Scientist: The target is a DUF6884 domain-containing protein from Treponema: MGKIIGLIACSSTKLGKNSPAEKYLAKDIYKGHTFILSKEEGLKKYKCEEWYILSGKYGLLDKDEYISYYNLYLGKQSTEYKKKWAEDVLNKLKSKYELKNDIFYIFGGKSYYEHLMPHLNCVVFRYKNSNCIDLDKKNEYRNGKPHDSKSDRIKK

The starting binder is a nanobody: QVQLQESGGGLVQPGGSLRLSCAASGSISDLDIVGWYRQAPGKQREPVAISISADITGYAEPVKGRFTISRDNAQNKVYLQMNSLKPEDTAVYYCWLISQSQRRFSWGQGTQVTVSS

A model of the two together, with the target as the first chain:
Amino acid sequence: MGKIIGLIACSSTKLGKNSPAEKYLAKDIYKGHTFILSKEEGLKKYKCEEWYILSGKYGLLDKDEYISYYNLYLGKQSTEYKKKWAEDVLNKLKSKYELKNDIFYIFGGKSYYEHLMPHLNCVVFRYKNSNCIDLDKKNEYRNGKPHDSKSDRIKK
Amino acid sequence: QVQLQESGGGLVQPGGSLRLSCAASGSISDLDIVGWYRQAPGKQREPVAISISADITGYAEPVKGRFTISRDNAQNKVYLQMNSLKPEDTAVYYCWLISQSQRRFSWGQGTQVTVSS
Repeated sequence: MGKIIGLIACSSTKLGKNSPAEKYLAKDIYKGHTFILSKEEGLKKYKCEEWYILSGKYGLLDKDEYISYYNLYLGKQSTEYKKKWAEDVLNKLKSKYELKNDIFYIFGGKSYYEHLMPHLNCVVFRYKNSNCIDLDKKNEYRNGKPHDSKSDRIKK
Repeated sequence: QVQLQESGGGLVQPGGSLRLSCAASGSISDLDIVGWYRQAPGKQREPVAISISADITGYAEPVKGRFTISRDNAQNKVYLQMNSLKPEDTAVYYCWLISQSQRRFSWGQGTQVTVSS
């Protein structure tokens, strides 16, 4: 029986910008709206049993690791960097999971999923681009606006 | 172990319609996620549509407004209504299902859709 694992892309908005020596739990350092919505609502809605952070700097990052502020946006990196980054993430996932049986829900943009997606049983929950299914606005994960007040209420 | 079988593909002229059906061998619950992918010759597989529930669906940009995913959990079926078909919609279409209770990702065998004059 497979597991359902959440992979949540990090955000550029992080604690500690003015205190770079201070350490925070990885699950607490990222303050972007999309990250918070994915963590607080997405994991529960889709019944993820375990979850990790996709960090541009650290790759597959355990939510309970202590880290400091960093300024590295995966999307600005070279194709070679992104492919190596994805290889490292996949190697860690292979050491923990059975990629043919386990299911991965990716909450993140193209930079994070593009080189992972061909190797995983996965679904990406984001607004449109060439490799994503565009979810109804009522899910709002891509916009980083957890309080778009109309999406869920329109159906009622 | 849920098995999926697609049907309803075929040859259709541009502007025409097709309804794809996907029969599941096991139960589909309201918590299950279902969807469709397609693969054209020489191209990578791409997502088409997803249904998280009857009220929550998503579509890839090229098909938005033309395709509709639906499901009948009582009959263990998933559908893809395809309207205003274009030559670029030519592909093998695969249904897929994620069973929450069985924790399994299942794929069908595919059905060919050809849109040509």

How does it sit?

Colleague: Every structure and binding effect here is computed and would need experimental confirmation. Numbering runs sequentially along each chain. The binder's CDR3 lies against target strand residues including Ile103, Tyr105 and Val123, while CDR2 meets target Tyr46, Phe125 and Ile133. Binder Arg103 and Lys64 form salt bridges with target Glu49 and Asp134, respectively.

Scientist: Take I33P/R103W. Ile33, in CDR1, grazes target Tyr46, Tyr105 and Phe125; binder Arg103 rests on target Met1 and pairs with Glu49. How would this candidate fare?

Colleague: Likely worse than the start. No reliable pose emerges. Tryptophan cannot keep the salt bridge and proline constrains the backbone, so either could be responsible.

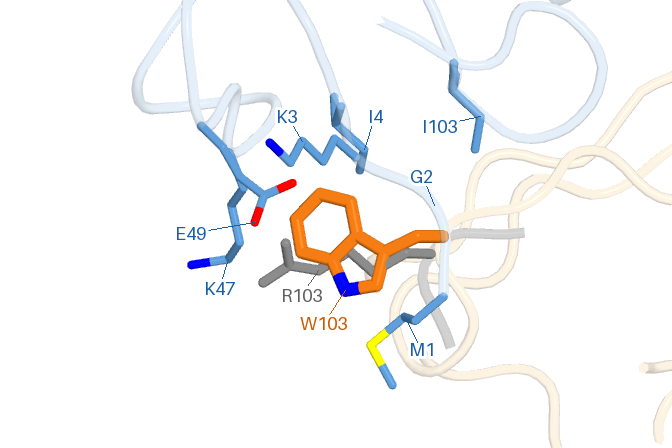
R103W on the earlier pose near target Met1 and Glu49, with the old side chain gray, the new orange and target residues blue. Each close-up shows one of several predicted models, with close polar atoms joined by dashes; the text goes by what most predictions agree on, which may be fewer bonds.

Scientist: Gln102, in CDR3, just brushes target Met1. Would Q102L hurt the grip?

Colleague: No, predicted binding holds steady. Leucine also only brushes Met1, probably too peripheral a contact to reward hydrophobicity.

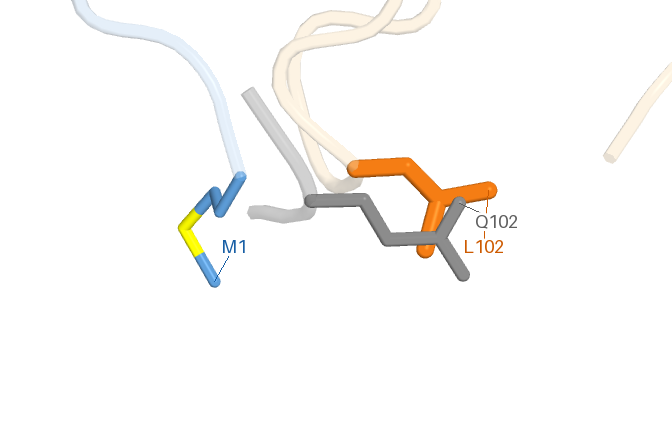
Q102L beside target Met1.

Scientist: In CDR3, Ile98 packs against target Ile103, Tyr105 and Val123, and Phe105 against target Ile103, Asn121 and Cys122. Is the effect of I98W/F105D positive, negative or null?

Colleague: Negative for predicted affinity, with no convincing placement. Added bulk or a charge on this largely nonpolar surface could each explain it.

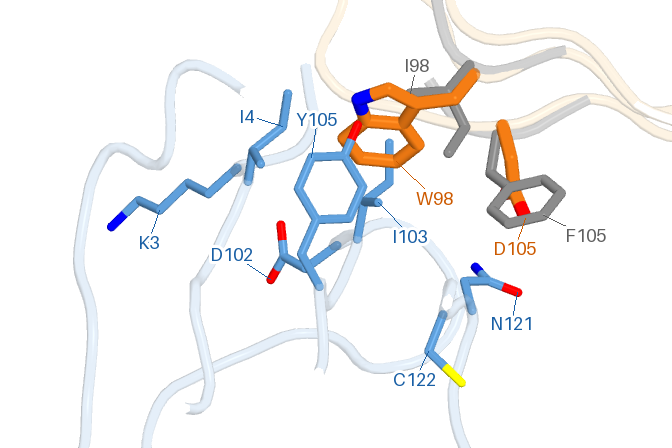
I98W/F105D on the earlier pose, near target Ile103, Tyr105 and Cys122.

Scientist: What does F105Q alone, replacing the ring on target Ile103, Asn121 and Cys122, do to complex formation?

Colleague: It is predicted to be disfavoured, and the pose becomes uncertain. A flexible amide presumably cannot replace that broad hydrophobic face.

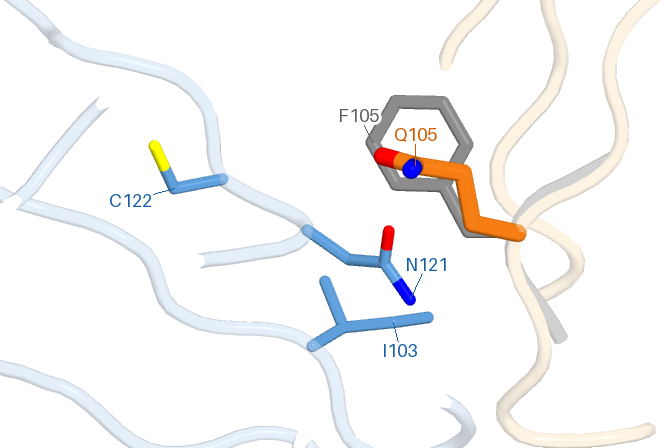
F105Q on the earlier pose, beside target Ile103, Asn121 and Cys122.

Scientist: Evaluate I50D/G58F in CDR2. Ile50 rests on target Phe125 and Ile133; Gly58 skims target Ile133, Asp134 and Leu135.

Colleague: No discernible effect on predicted affinity, so the start stays. The binder shifts: Asp50 grazes target Val123 and Val124, Phe58 meets target Arg126, and Ile33 gains target Val123. New packing may offset what is lost.

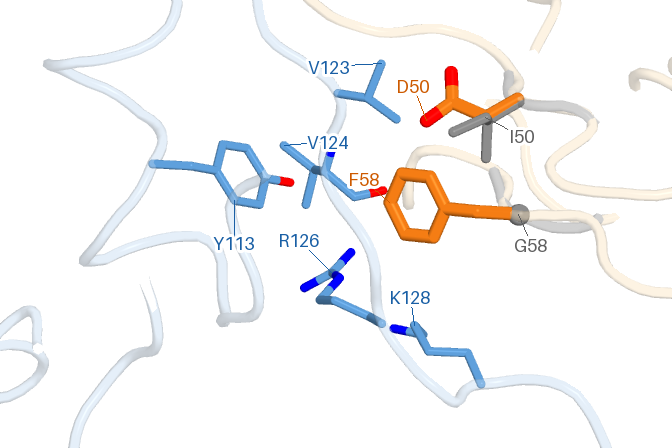
I50D/G58F near target Val123, Val124 and Arg126, with the old binder laid onto the new pose.

Scientist: How would R103Y fare, replacing the arginine that contacts target Met1 and Glu49?

Colleague: Likely worse, with no dependable pose. Both aromatic replacements remove the positive charge, suggesting that the salt bridge matters.

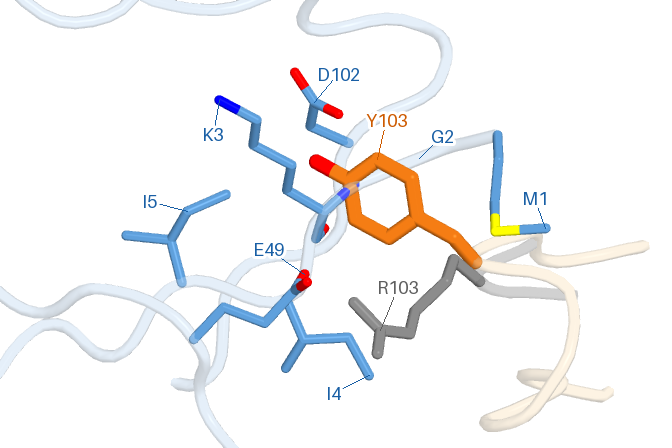
R103Y on the earlier pose, near target Met1 and Glu49.

Scientist: Would T57K/F105I hurt? Thr57, in CDR2, lightly touches target Leu135, and binder Phe105 covers target Ile103, Asn121 and Cys122.

Colleague: Yes, it should weaken binding, and no pose is trustworthy. Isoleucine may cover less surface than the ring, though the lysine could also contribute.

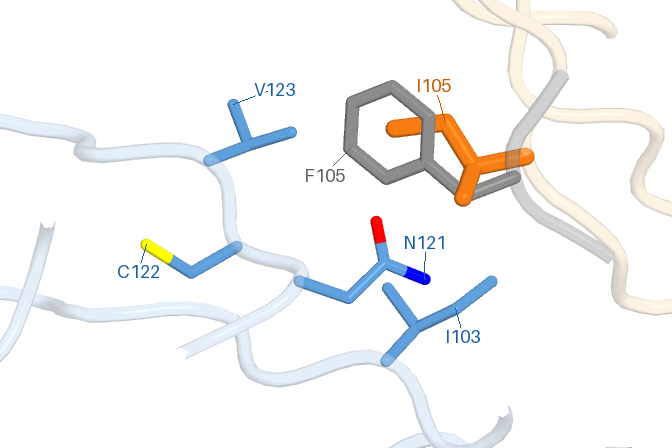
F105I beside target Ile103, Asn121 and Cys122.

Scientist: Leu31, in CDR1, grazes target Lys47. Which way does L31F move affinity?

Colleague: The predicted effect is positive, and this becomes the running best. Phe31 makes no lasting target contact, so the contacts don't explain the gain.

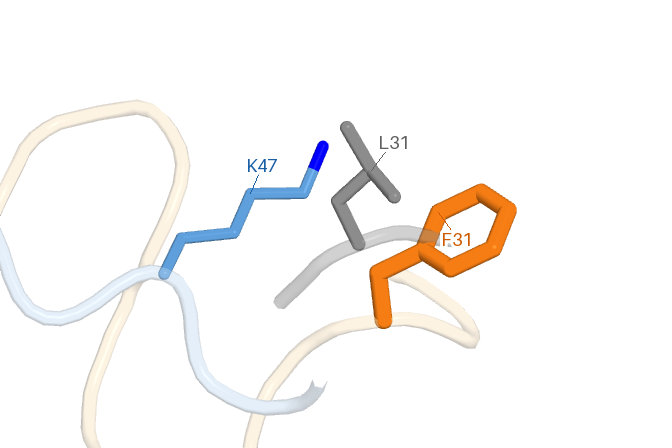
L31F near target Lys47.

Scientist: With Phe31 carried forward, Gln102 still skims target Met1. What does Q102L do to complex formation now?

Colleague: It is predicted to be unaffected, so the mutation isn't kept. The pose moves, but leucine again makes only glancing contact with Met1.

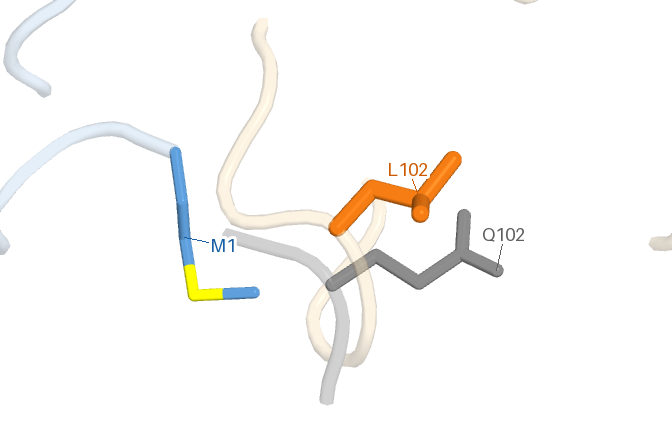
Q102L next to target Met1.

Scientist: Evaluate I98W alone, where isoleucine sits against target Ile103, Tyr105 and Val123.

Colleague: Predicted affinity decreases sharply, and no credible pose remains. The large indole probably cannot fit against those strands.

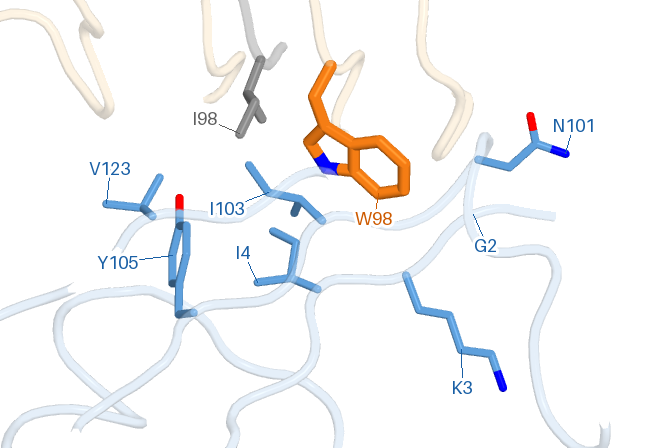
I98W among target Ile103, Tyr105 and Val123.

Scientist: In the running best, CDR3's Gln100 hydrogen-bonds to target Tyr105. How would Q100L fare?

Colleague: Likely far worse, without a settled pose. Leucine has no polar group for the tyrosine hydroxyl, so the lost bond is a plausible cause.

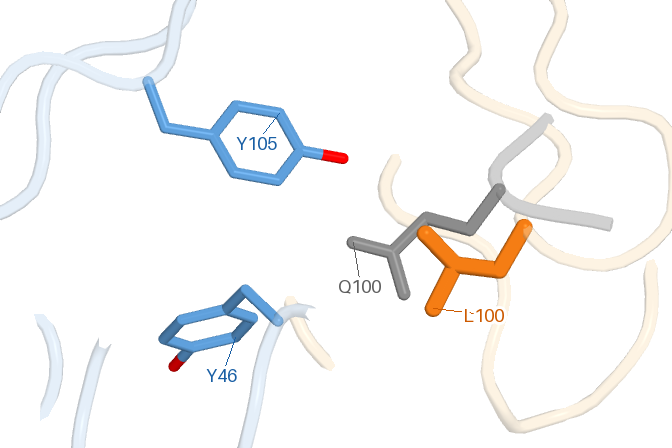
Q100L near target Tyr46 and Tyr105.

Scientist: Would Q100H/Q102E hurt, given Gln100's bond to target Tyr105 and Gln102's light touch on target Met1?

Colleague: Yes, it is expected to weaken binding. The pose shifts, yet His100 keeps the bond, and Glu102 grazes target Met1 and Gly2. That bond evidently isn't sufficient; histidine's shape or the added charge might be the cost.

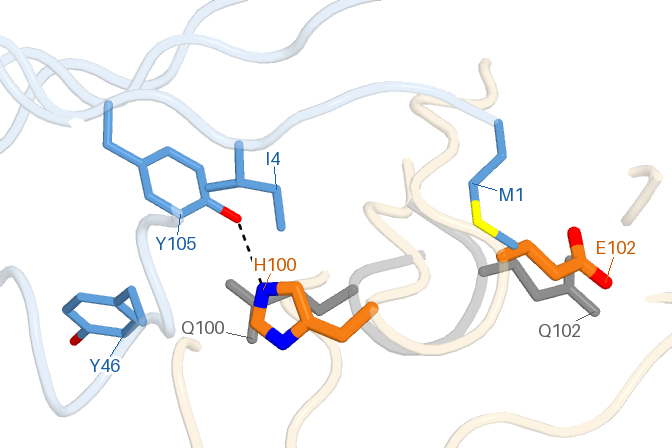
Q100H/Q102E near target Met1 and Tyr105.

Scientist: Binder Ile50 lies on target Phe125 and Ile133, and Ile52 on target Tyr46 and Leu135. What is the effect of I50R/I52M?

Colleague: Negative, by prediction. In a shifted pose, Arg50 keeps Phe125 but loses Ile133, while Met52 trades Leu135 for target Lys45 and keeps Tyr46. Losing those nonpolar contacts may matter, but neither mutation is isolated.

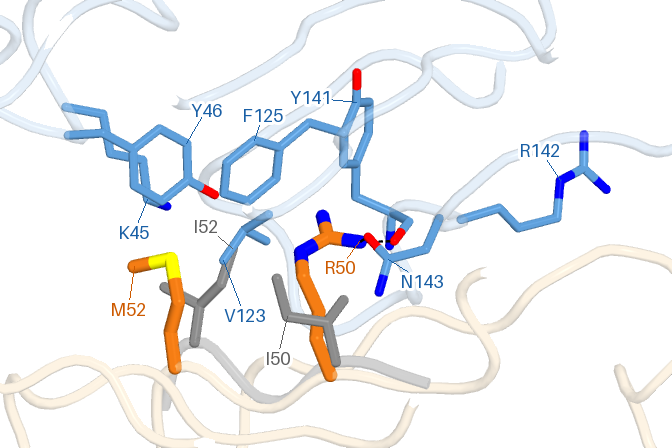
I50R/I52M near target Lys45, Tyr46 and Phe125.

Scientist: Thr57 brushes target Asp134 and Leu135, and Ile98 packs against target Ile103, Tyr105 and Val123. What does T57N/I98V do to complex formation?

Colleague: It is predicted to be strongly favoured, and both mutations join Phe31 in the running best. Asn57 has no persistent contact, and Val98 touches the same three residues only lightly. A smaller side chain may let the binder settle differently, as the pose does move, but the credit belongs to the pair.

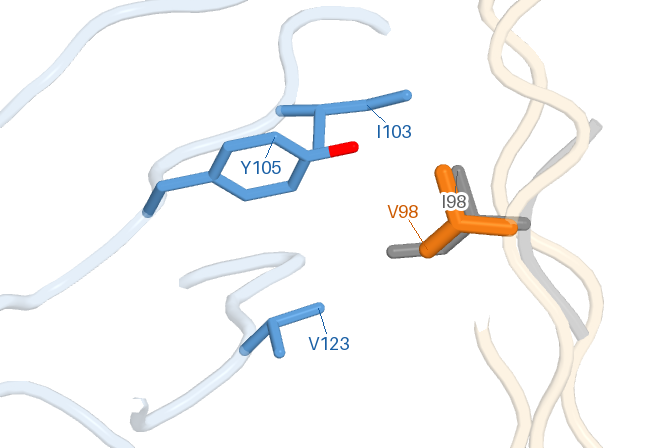
I98V beside target Ile103, Tyr105 and Val123.

Scientist: Evaluate Q100L/F105T on that design. Gln100 bonds to target Tyr105, and binder Phe105 rests on target Ile103, Asn121 and Cys122.

Colleague: Predicted affinity drops steeply, with no reliable placement. Losing the hydrogen bond and the ring probably both count, since each position suffered from a single mutation earlier.

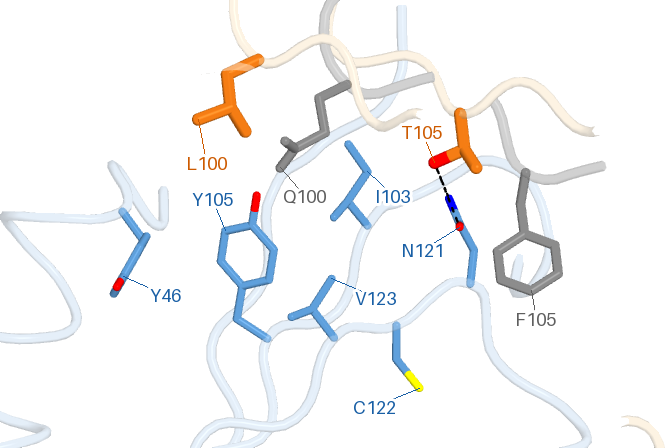
Q100L/F105T near target Ile103, Tyr105 and Cys122.

Scientist: Binder Ile50 now contacts target Phe125, and Ile52 target Tyr46 and Phe125. How would I50R/I52V fare?

Colleague: Likely on par with the running best, which stays. Arg50 packs against target Val123 and Phe125 and hydrogen-bonds to the Val124 backbone; Val52 keeps only Tyr46. Binder Gln44 also gains target Pro118, and binder Arg45 bonds to the target's Leu120 backbone. The extra contacts bring no net gain, perhaps offset by lost packing or the cost of desolvating arginine.

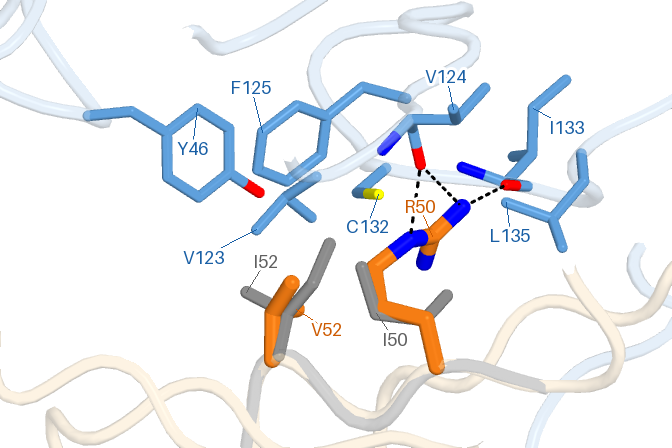
I50R/I52V near target Tyr46, Val124 and Phe125, with the old binder laid onto the new pose.

Scientist: Which design is best overall?

Colleague: L31F/T57N/I98V, predicted to bind far better than the start, with a confidently modelled interface: QVQLQESGGGLVQPGGSLRLSCAASGSISDFDIVGWYRQAPGKQREPVAISISADINGYAEPVKGRFTISRDNAQNKVYLQMNSLKPEDTAVYYCWLVSQSQRRFSWGQGTQVTVSS

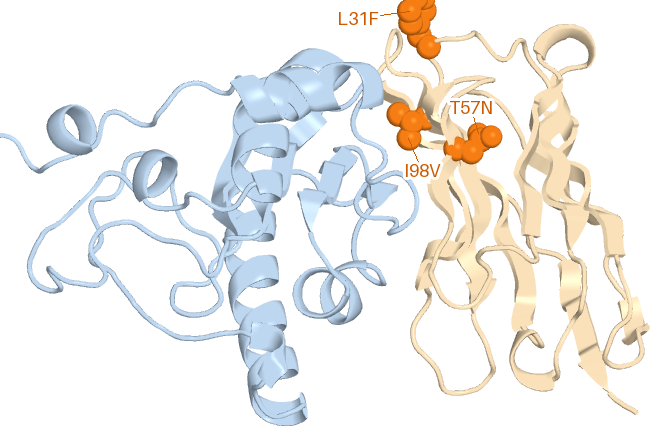
The final complex, with the target pale blue, the binder pale orange and side chains differing from the start as orange spheres.

Scientist: What does this target want from a binder?

Colleague: The predictions favour a CDR3 with phenylalanine at 105 over target Ile103, Asn121 and Cys122, glutamine at 100 bonding to target Tyr105, and arginine at 103 pairing with target Glu49 while its backbone bonds to target Gly2. Binder Trp96 covers target Val123, and position 98 suits a modest aliphatic side chain, with valine best in the company of Asn57. Phe31 helps for reasons unseen.

In the framework, Tyr37, Arg45 and Pro47 gather on target Met117, and Gln44 bonds to target His115, though none was varied. Binder Ile50 and Ile52 cover the target's Phe125 and Tyr46 patch, which tolerates some paired changes, and leucine at 102 adds nothing. The predictions argue against tryptophan at 98, leucine at 100, aromatics at 103 and giving up the ring at 105.